# Mutating a minibinder against a Pseudomonas MarR regulator

The target was a MarR family winged helix-turn-helix transcriptional regulator from Pseudomonas.

Target sequence: MLDLKNVTTQQTAMEAFFFGYQAFTAKADEMLARRGLSRVHHRILFFIAKYPGLSMKELLAYLGVSKQALNTPLRQLLEMGLVESLTAADDKRKRLLGFTAEGAKLELALRREQAKLLQRAFGDVGEDAVKGWLEVNQALGNSHQAGSTERL

Starting binder sequence: SLEELIELFIEILEKLIEHLKEVRKKIEEEGVGGISSESKIRAYQRAKYYINVLIALAEEIIEEIKASQ

Folding the sequences together gives this model.
């Protein structure tokens, strides 16, 4: 039985988390790099997929970055024809973001590659380990994430 | 026959793609030009996202079936 307060157990968990995350992102990073894109672009695509039509303000809030940090990667996605920006009649200064057909196709391909990795890993370790992994990660995420839906 | 059922399935997917592209075009026409409210644009973008995903998946399925023949 593991001693959860043991320093060696905690250090092993930290290493497993780092290497697991590295493996989780490896294929998506490769796919993005072939297009000159990075993880910040992937995070933008992810939130547009989750919330089609989201505003610039909402995107900044979800990403937790400054407008300056967002402007360049977002412009790149617009210029490459992966994302589009529309203005609303009731506020022409407000930009609402969505996918082009090519952007949706790229986001889907990225998400499916990460899903394939998870399916293989889950198959290798079995349901009990997956449940434990979900519980631990959900506990970590709940303590860090402070009501993201309330910030919209 | 199995070949006839496979050809029918491809034909159904091709028609689905055609109709989805038609709906997408109409959505884009309604949402462009600043006539629509924010809430309508969000709804249009949500619908268009799912339409784009469905088209991509249907095209992949057709390609995989044809490559296996």
């Amino acid at each position: 039985m593991l001693d959860l307060k043991n320093v060696t157990t905690q250090q092993t968990a930290m290493e497993a988390f780092f290497f697991g995350y590295q493996a989780f992102t490896a294929k998506a990073d490769e796919m993005l790099a072939r297009r000159g894109l990075s993880r910040v672009h992937h995070r933008i695509l992810f939130f547009i997929a989750k919330y089609p039509g989201l505003s610039m303000k909402e995107l900044l809030a979800y990403l937790g970055v400054s407008k300056q940090a967002l402007n360049t990667p977002l412009r790149q996605l617009l210029e490459m024809g992966l994302v589009e920006s529309l203005t609303a009649a009731d506020d022409k200064r407000k930009r609402l973001l969505g996918f082009t057909a090519e952007g949706a196709k790229l986001e889907l391909a990225l998400r499916r590659e990460q899903a394939k990795l998870l399916q293989r890993a889950f198959g290798d370790v079995g349901e009990d380990a997956v449940k434990g992994w979900l519980e631990v990660n959900q506990a970590l995420g709940n303590s860090h994430q402070a009501g993201s839906t309330e910030r919209l | 026959s199995l070949e006839e059922l496979i050809e029918l399935f491809i034909e159904i997917l091709e028609k689905l793609i055609e109709h989805l592209k038609e709906v997408r075009k109409k959505i884009e026409e309604e949402g462009v030009g600043g006539i629509s409210s924010e809430s309508k644009i969000r709804a249009y973008q949500r619908a268009k996202y799912y339409i784009n995903v469905l088209i991509a998946l249907a095209e992949e399925i057709i390609e995989e079936i044809k490559a296996s023949q």

All structures and outcomes were computed rather than measured, with each effect judged by comparing predicted interfaces.

## Trial 1: R24K

Modeling suggested that with R24K the binder retained its affinity. In the binder's first helix, arginine and lysine alike only grazed target Ala101, so there was probably little to gain or lose. The parent sequence stayed unchanged.

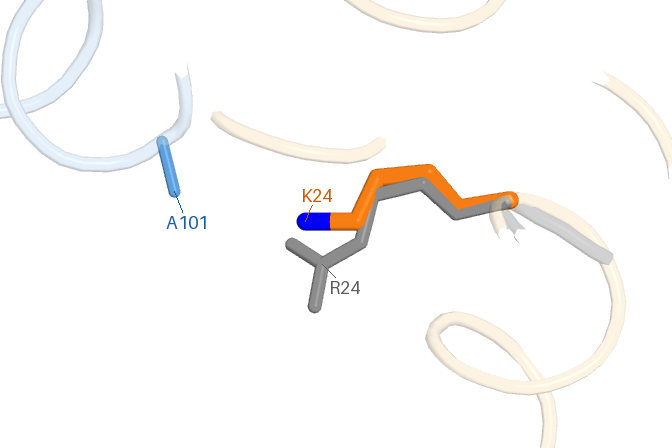
R24K, with the old side chain in gray, the new one in orange and target Ala101 in blue. Only one of the repeated predictions is pictured each time, with dashes for its possible hydrogen bonds; the text follows the consensus of the predictions, so the two can differ.

## Trial 2: V53Y

The predicted effect of V53Y was neither stronger nor weaker binding, and it was not kept. On the binder's second helix, tyrosine packed against target Leu108, which valine had hardly reached. Binder Leu57 lost its contact with that same leucine, so one contact may have replaced another.

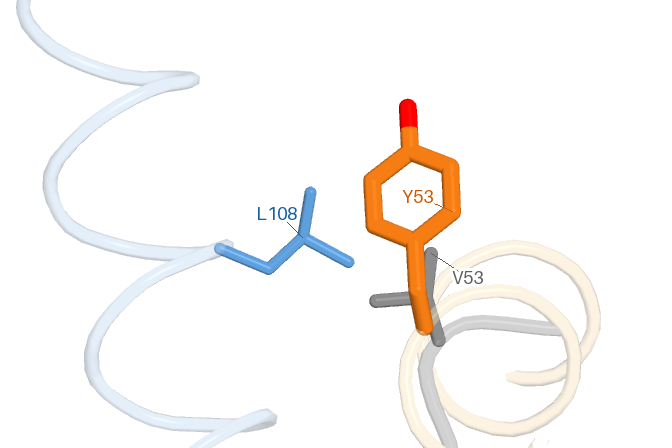
V53Y beside target Leu108.

## Trial 3: R46K

For R46K, the computed verdict on binding was neutral. Both positively charged side chains merely brushed target Pro52 from the second helix, and the parent sequence kept its arginine.

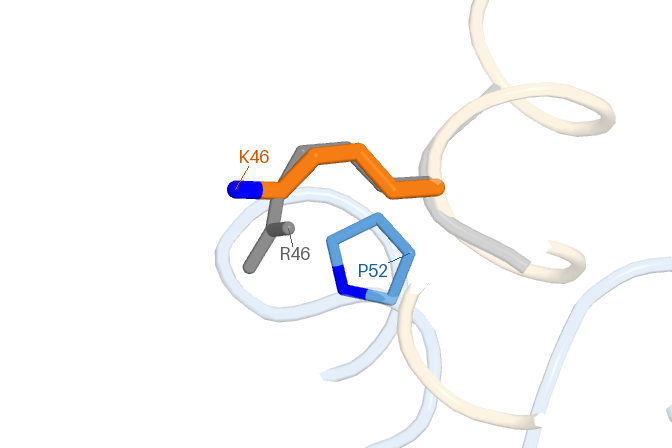
R46K beside target Pro52.

## Trial 4: N52H

Modeling indicated that N52H left affinity about the same. Binder Asn52, on the second helix, lay against target Ala101 and Ala104, and histidine reached target Phe99 and Thr100 as well. The broader contact brought no evident benefit and was not carried forward.

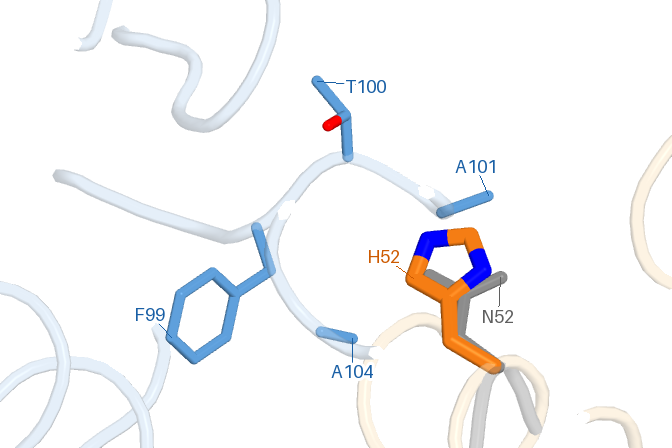
N52H with target Phe99, Thr100, Ala101 and Ala104.

## Trial 5: Q45F

The predicted effect of Q45F was stronger binding, and it entered the parent sequence. Binder Gln45, on the second helix, had rested on the target's Pro52–Gly53 loop and hydrogen-bonded to its Glu84. Phenylalanine gave up that bond but kept the loop contacts and spread across the target's strands, from Glu84 to Leu86 and from Leu96 to Gly98. Burying this largely nonpolar surface probably outweighed the lost bond.

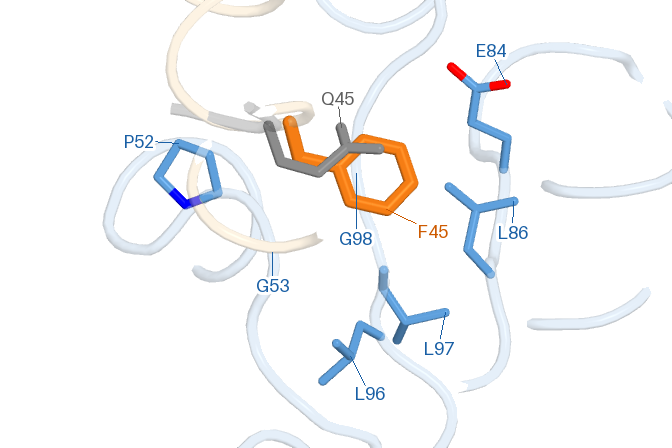
Q45F with target Pro52, Gly53, Glu84, Leu86 and Leu96 to Gly98.

## Trial 6: E38Y

For E38Y, the computed verdict on binding was unfavorable, so glutamate stayed. Binder Glu38, near the start of the second helix, had formed a salt bridge with target Lys94. Tyrosine still packed against target Lys94 and Leu96 and added a hydrogen bond to target Glu58, but this apparently could not replace the charge pair.

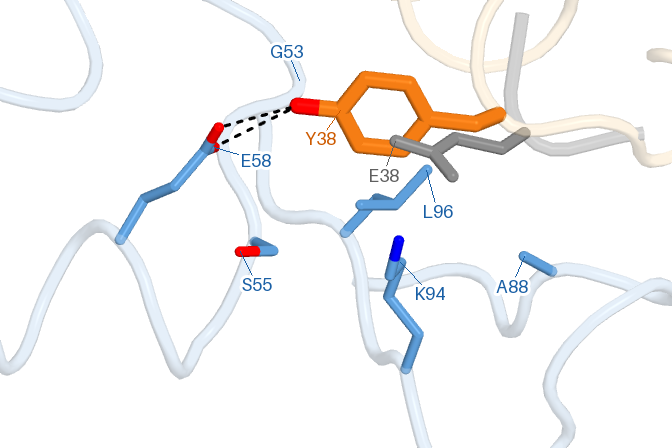
E38Y with target residues including Glu58, Lys94 and Leu96.

## Trial 7: E38D, R42Y and A56H

Modeling suggested that with E38D, R42Y and A56H the binder lost much of its affinity, and all three were discarded. Binder Glu38 and Arg42 had formed salt bridges with target Lys94 and Glu58, respectively, while binder Ala56 skimmed target Lys105 and Leu108. The mutant could not be placed reliably on the target. Shortening the acid and removing the positive charge may have disrupted both bridges, but no single mutation could be blamed.

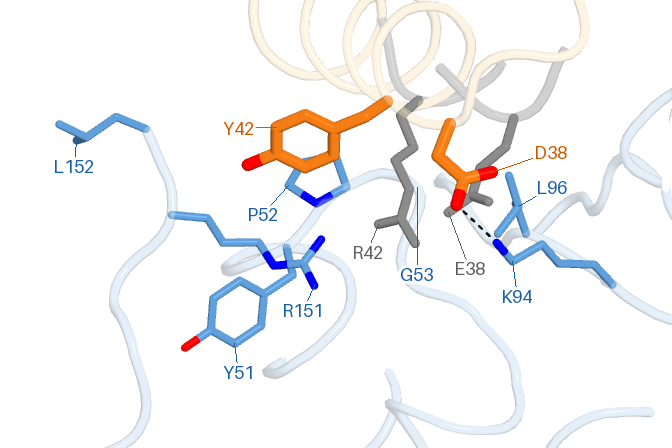
R42Y and E38D with target residues including Gly53, Lys94 and Leu96.

## Trial 8: V32I, F45Y and N52S

Together, V32I, F45Y and N52S were predicted to make binding neither stronger nor weaker, and none was kept. In the binder's loop, Ile32 reached target Leu86, whereas valine had lacked a steady partner. Binder Tyr45 preserved most of the phenylalanine's packing and hydrogen-bonded to target Glu84, while the small Ser52 lost the binder's contact from that position to target Ala101. Gains and losses may have canceled.

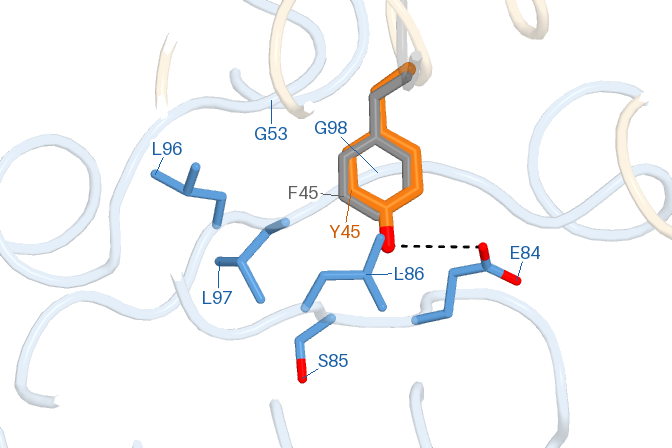
F45Y with target Gly53, Glu84 to Leu86 and Leu96 to Gly98.

## Trial 9: I41Q, R42S and A56Q

For I41Q, R42S and A56Q, the computed verdict on binding was strongly unfavorable, and the parent sequence stood. Binder Ile41 had nestled against target Leu86, Ala88 and Leu96, next to binder Arg42 and its salt bridge. The mutant's position was too uncertain to read contacts from. A polar group on that greasy patch and a lost charge were plausible causes, although this trial, like trial 7, also enlarged binder Ala56.

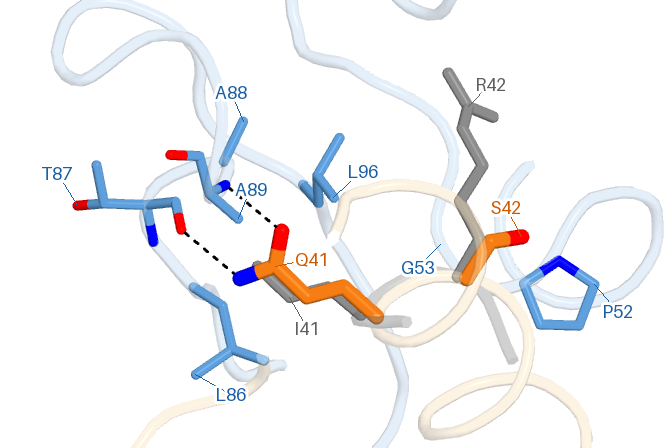
I41Q and R42S with target residues including Gly53, Leu86, Ala88 and Leu96.

## Trial 10: F45Y, N52Y and E60M

Modeling suggested that the binder retained its affinity with F45Y, N52Y and E60M, which were not adopted. Binder Tyr45 hydrogen-bonded to target Glu84 and the backbone of target Leu86, and binder Tyr52 covered target Thr100, Ala101 and Ala104. Late in the second helix, methionine traded the salt bridge between binder Glu60 and target Arg112 for packing on target Leu108, Ala109 and Arg112. Binder Glu64 took over the bridge, perhaps cushioning the change.

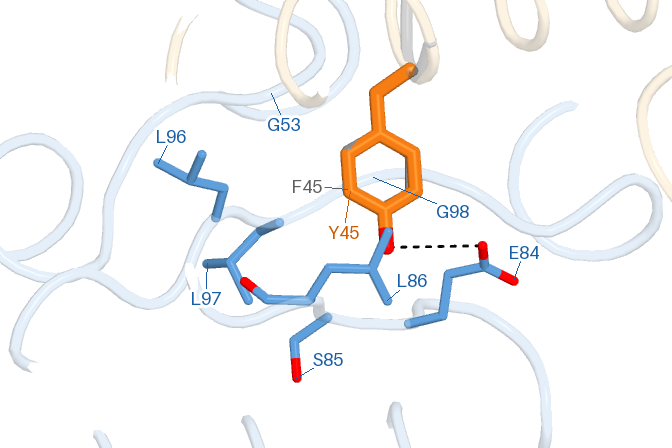
F45Y with target residues including Glu84, Ser85 and Leu86.

## Trial 11: I41V

I41V had no clear effect on predicted binding, and isoleucine remained. Valine touched the same target residues, Leu86, Ala88 and Leu96, suggesting that a smaller branched hydrophobic side chain sufficed.

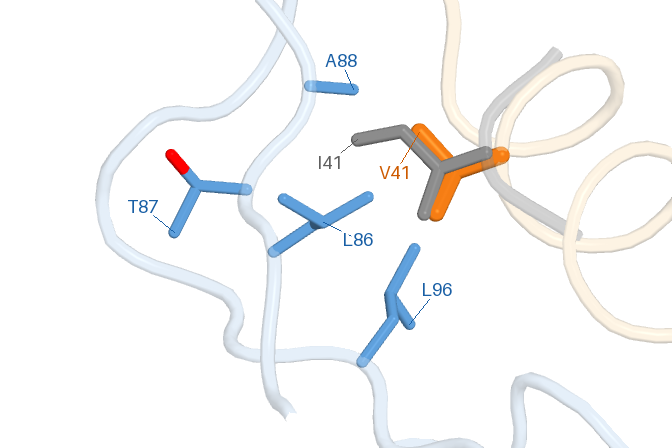
I41V with target Leu86, Thr87, Ala88 and Leu96.

## Trial 12: S37A

For S37A, the computed verdict on binding was favorable, and it joined the parent sequence. Binder Ser37 had no steady partner, and alanine only grazed target Ala89 and Asp90, so direct contacts explained little. Alanine favors helices and may have settled the start of the second one. Elsewhere, binder Leu8 met target Arg112 and binder Tyr49 gained a hydrogen bond to target Glu107, although binder Ser36 lost its backbone bond to target Ala89.

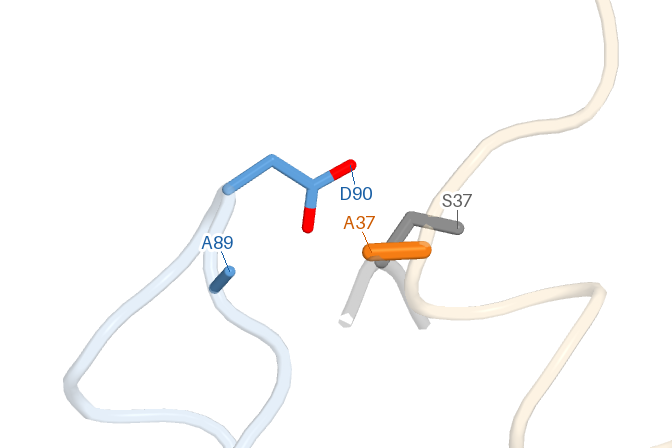
S37A beside target Ala89 and Asp90.

## Trial 13: L8A

Modeling suggested that L8A cost the binder affinity, so leucine was retained. From the first helix, binder Leu8 had leaned on target Arg112, whereas alanine made no steady contact. The bond from binder Tyr49 to target Glu107 also disappeared, hinting that the leucine helped seat the binder against this target helix.

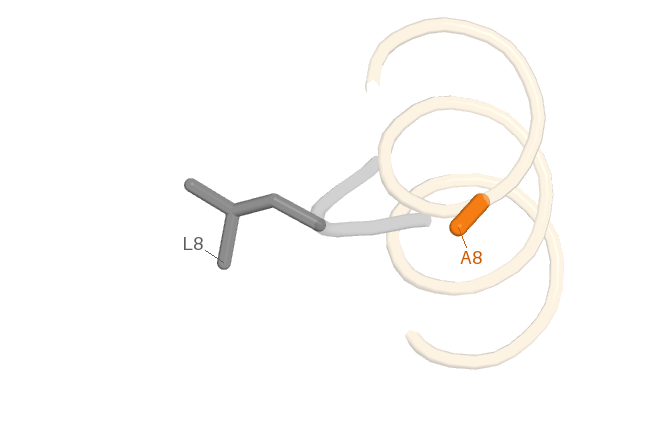
L8A, with the old binder laid onto the new pose and no target residue close enough to draw.

## Trial 14: Y49H

The predicted effect of Y49H was weaker binding, and it was dropped. Midway along the second helix, binder Tyr49 had packed against target Ala49, Pro52, Phe99 and Ala104 while hydrogen-bonding to target Glu107 and Arg111. Histidine kept most of the packing and bonded to the backbone of target Ala49, but lost both original hydrogen bonds, probably because it was too short.

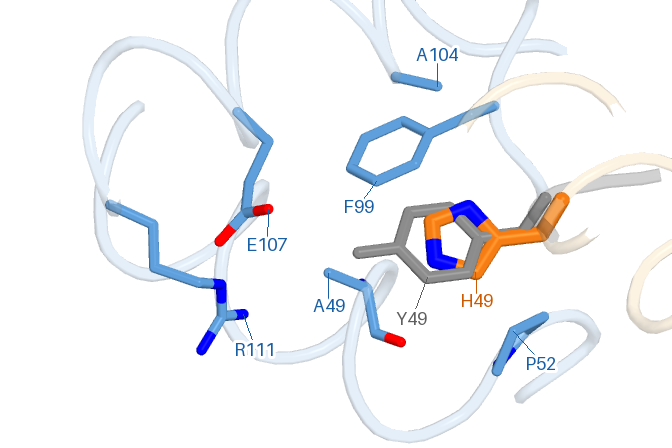
Y49H with target Ala49, Pro52, Phe99, Ala104, Glu107 and Arg111.

## Trial 15: E14P, N52Y and E60L

For E14P, N52Y and E60L, the computed verdict on binding was favorable, and all three entered the parent sequence. Binder position 14, in the first helix, had no steady target contact before or after. Binder Tyr52 added target Thr100 and Ala104 to the existing Ala101 contact. Binder Leu60 gave up the salt bridge and only brushed target Arg112, against which binder Leu5 now packed. N52Y had made the same contacts in the neutral trial 10, so the source of the gain remained unclear.

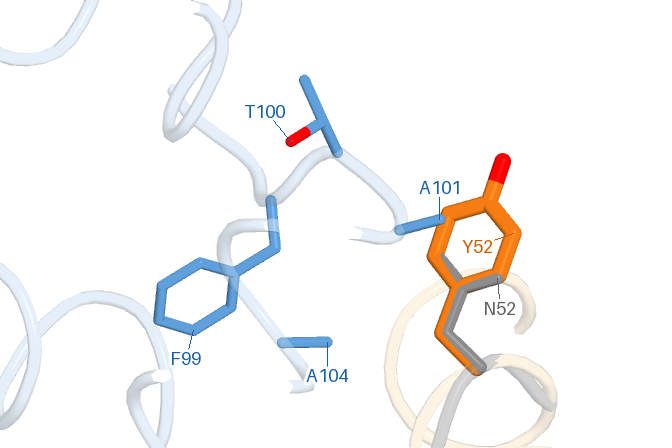
N52Y with target Phe99, Thr100, Ala101 and Ala104.

## Trial 16: F45L

Modeling indicated that affinity held steady with F45L, and phenylalanine stayed. Leucine lost touch with target Pro52 and Leu97 but still covered target Gly53, Glu84, Leu86, Leu96 and Gly98. Hydrophobic bulk therefore seemed to matter more here than an aromatic ring.

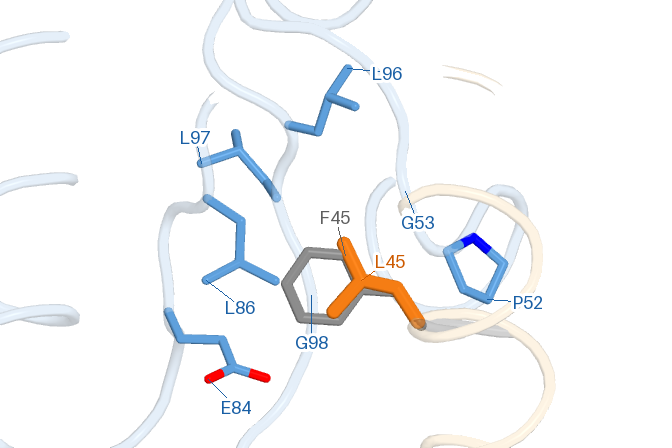
F45L with target Pro52, Gly53, Glu84, Leu86 and Leu96 to Gly98.

## The final design: E14P, S37A, Q45F, N52Y and E60L

The best design carried these five mutations. It was predicted to bind far better than the starting binder, with a confidently modeled interface.

Final sequence: SLEELIELFIEILPKLIEHLKEVRKKIEEEGVGGISAESKIRAYFRAKYYIYVLIALAELIIEEIKASQ

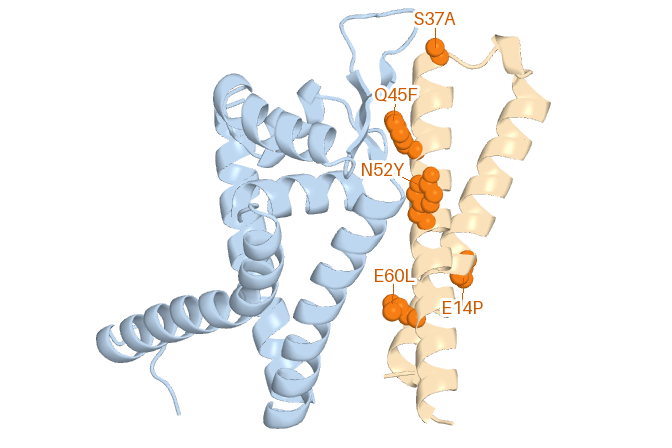
The final complex, with the target in pale blue, the binder in pale orange and the mutated side chains as orange spheres.

## What this target wants from a binder

The predictions favored an interface carried by the binder's second helix. Position 45 suited a large hydrophobic side chain over the target's strands, and position 41 a branched one, isoleucine or valine. Tyrosine at 49 combined packing with hydrogen bonds, and glutamate at 38 paired with target Lys94. Binder Arg42 paired with target Glu58, though it was never tested alone. Alanine at 37 and leucine at 8 were also preferred, while the binder's Pro14, Tyr52 and Leu60 were supported only as a set.

The predictions argued against glutamine at binder position 45, tyrosine at 38, shorter side chains at 8 or 49, and changing 42 and 56 together with 38 or 41. Extra contact alone, as with histidine at 52 or tyrosine at 53, did not improve predicted binding.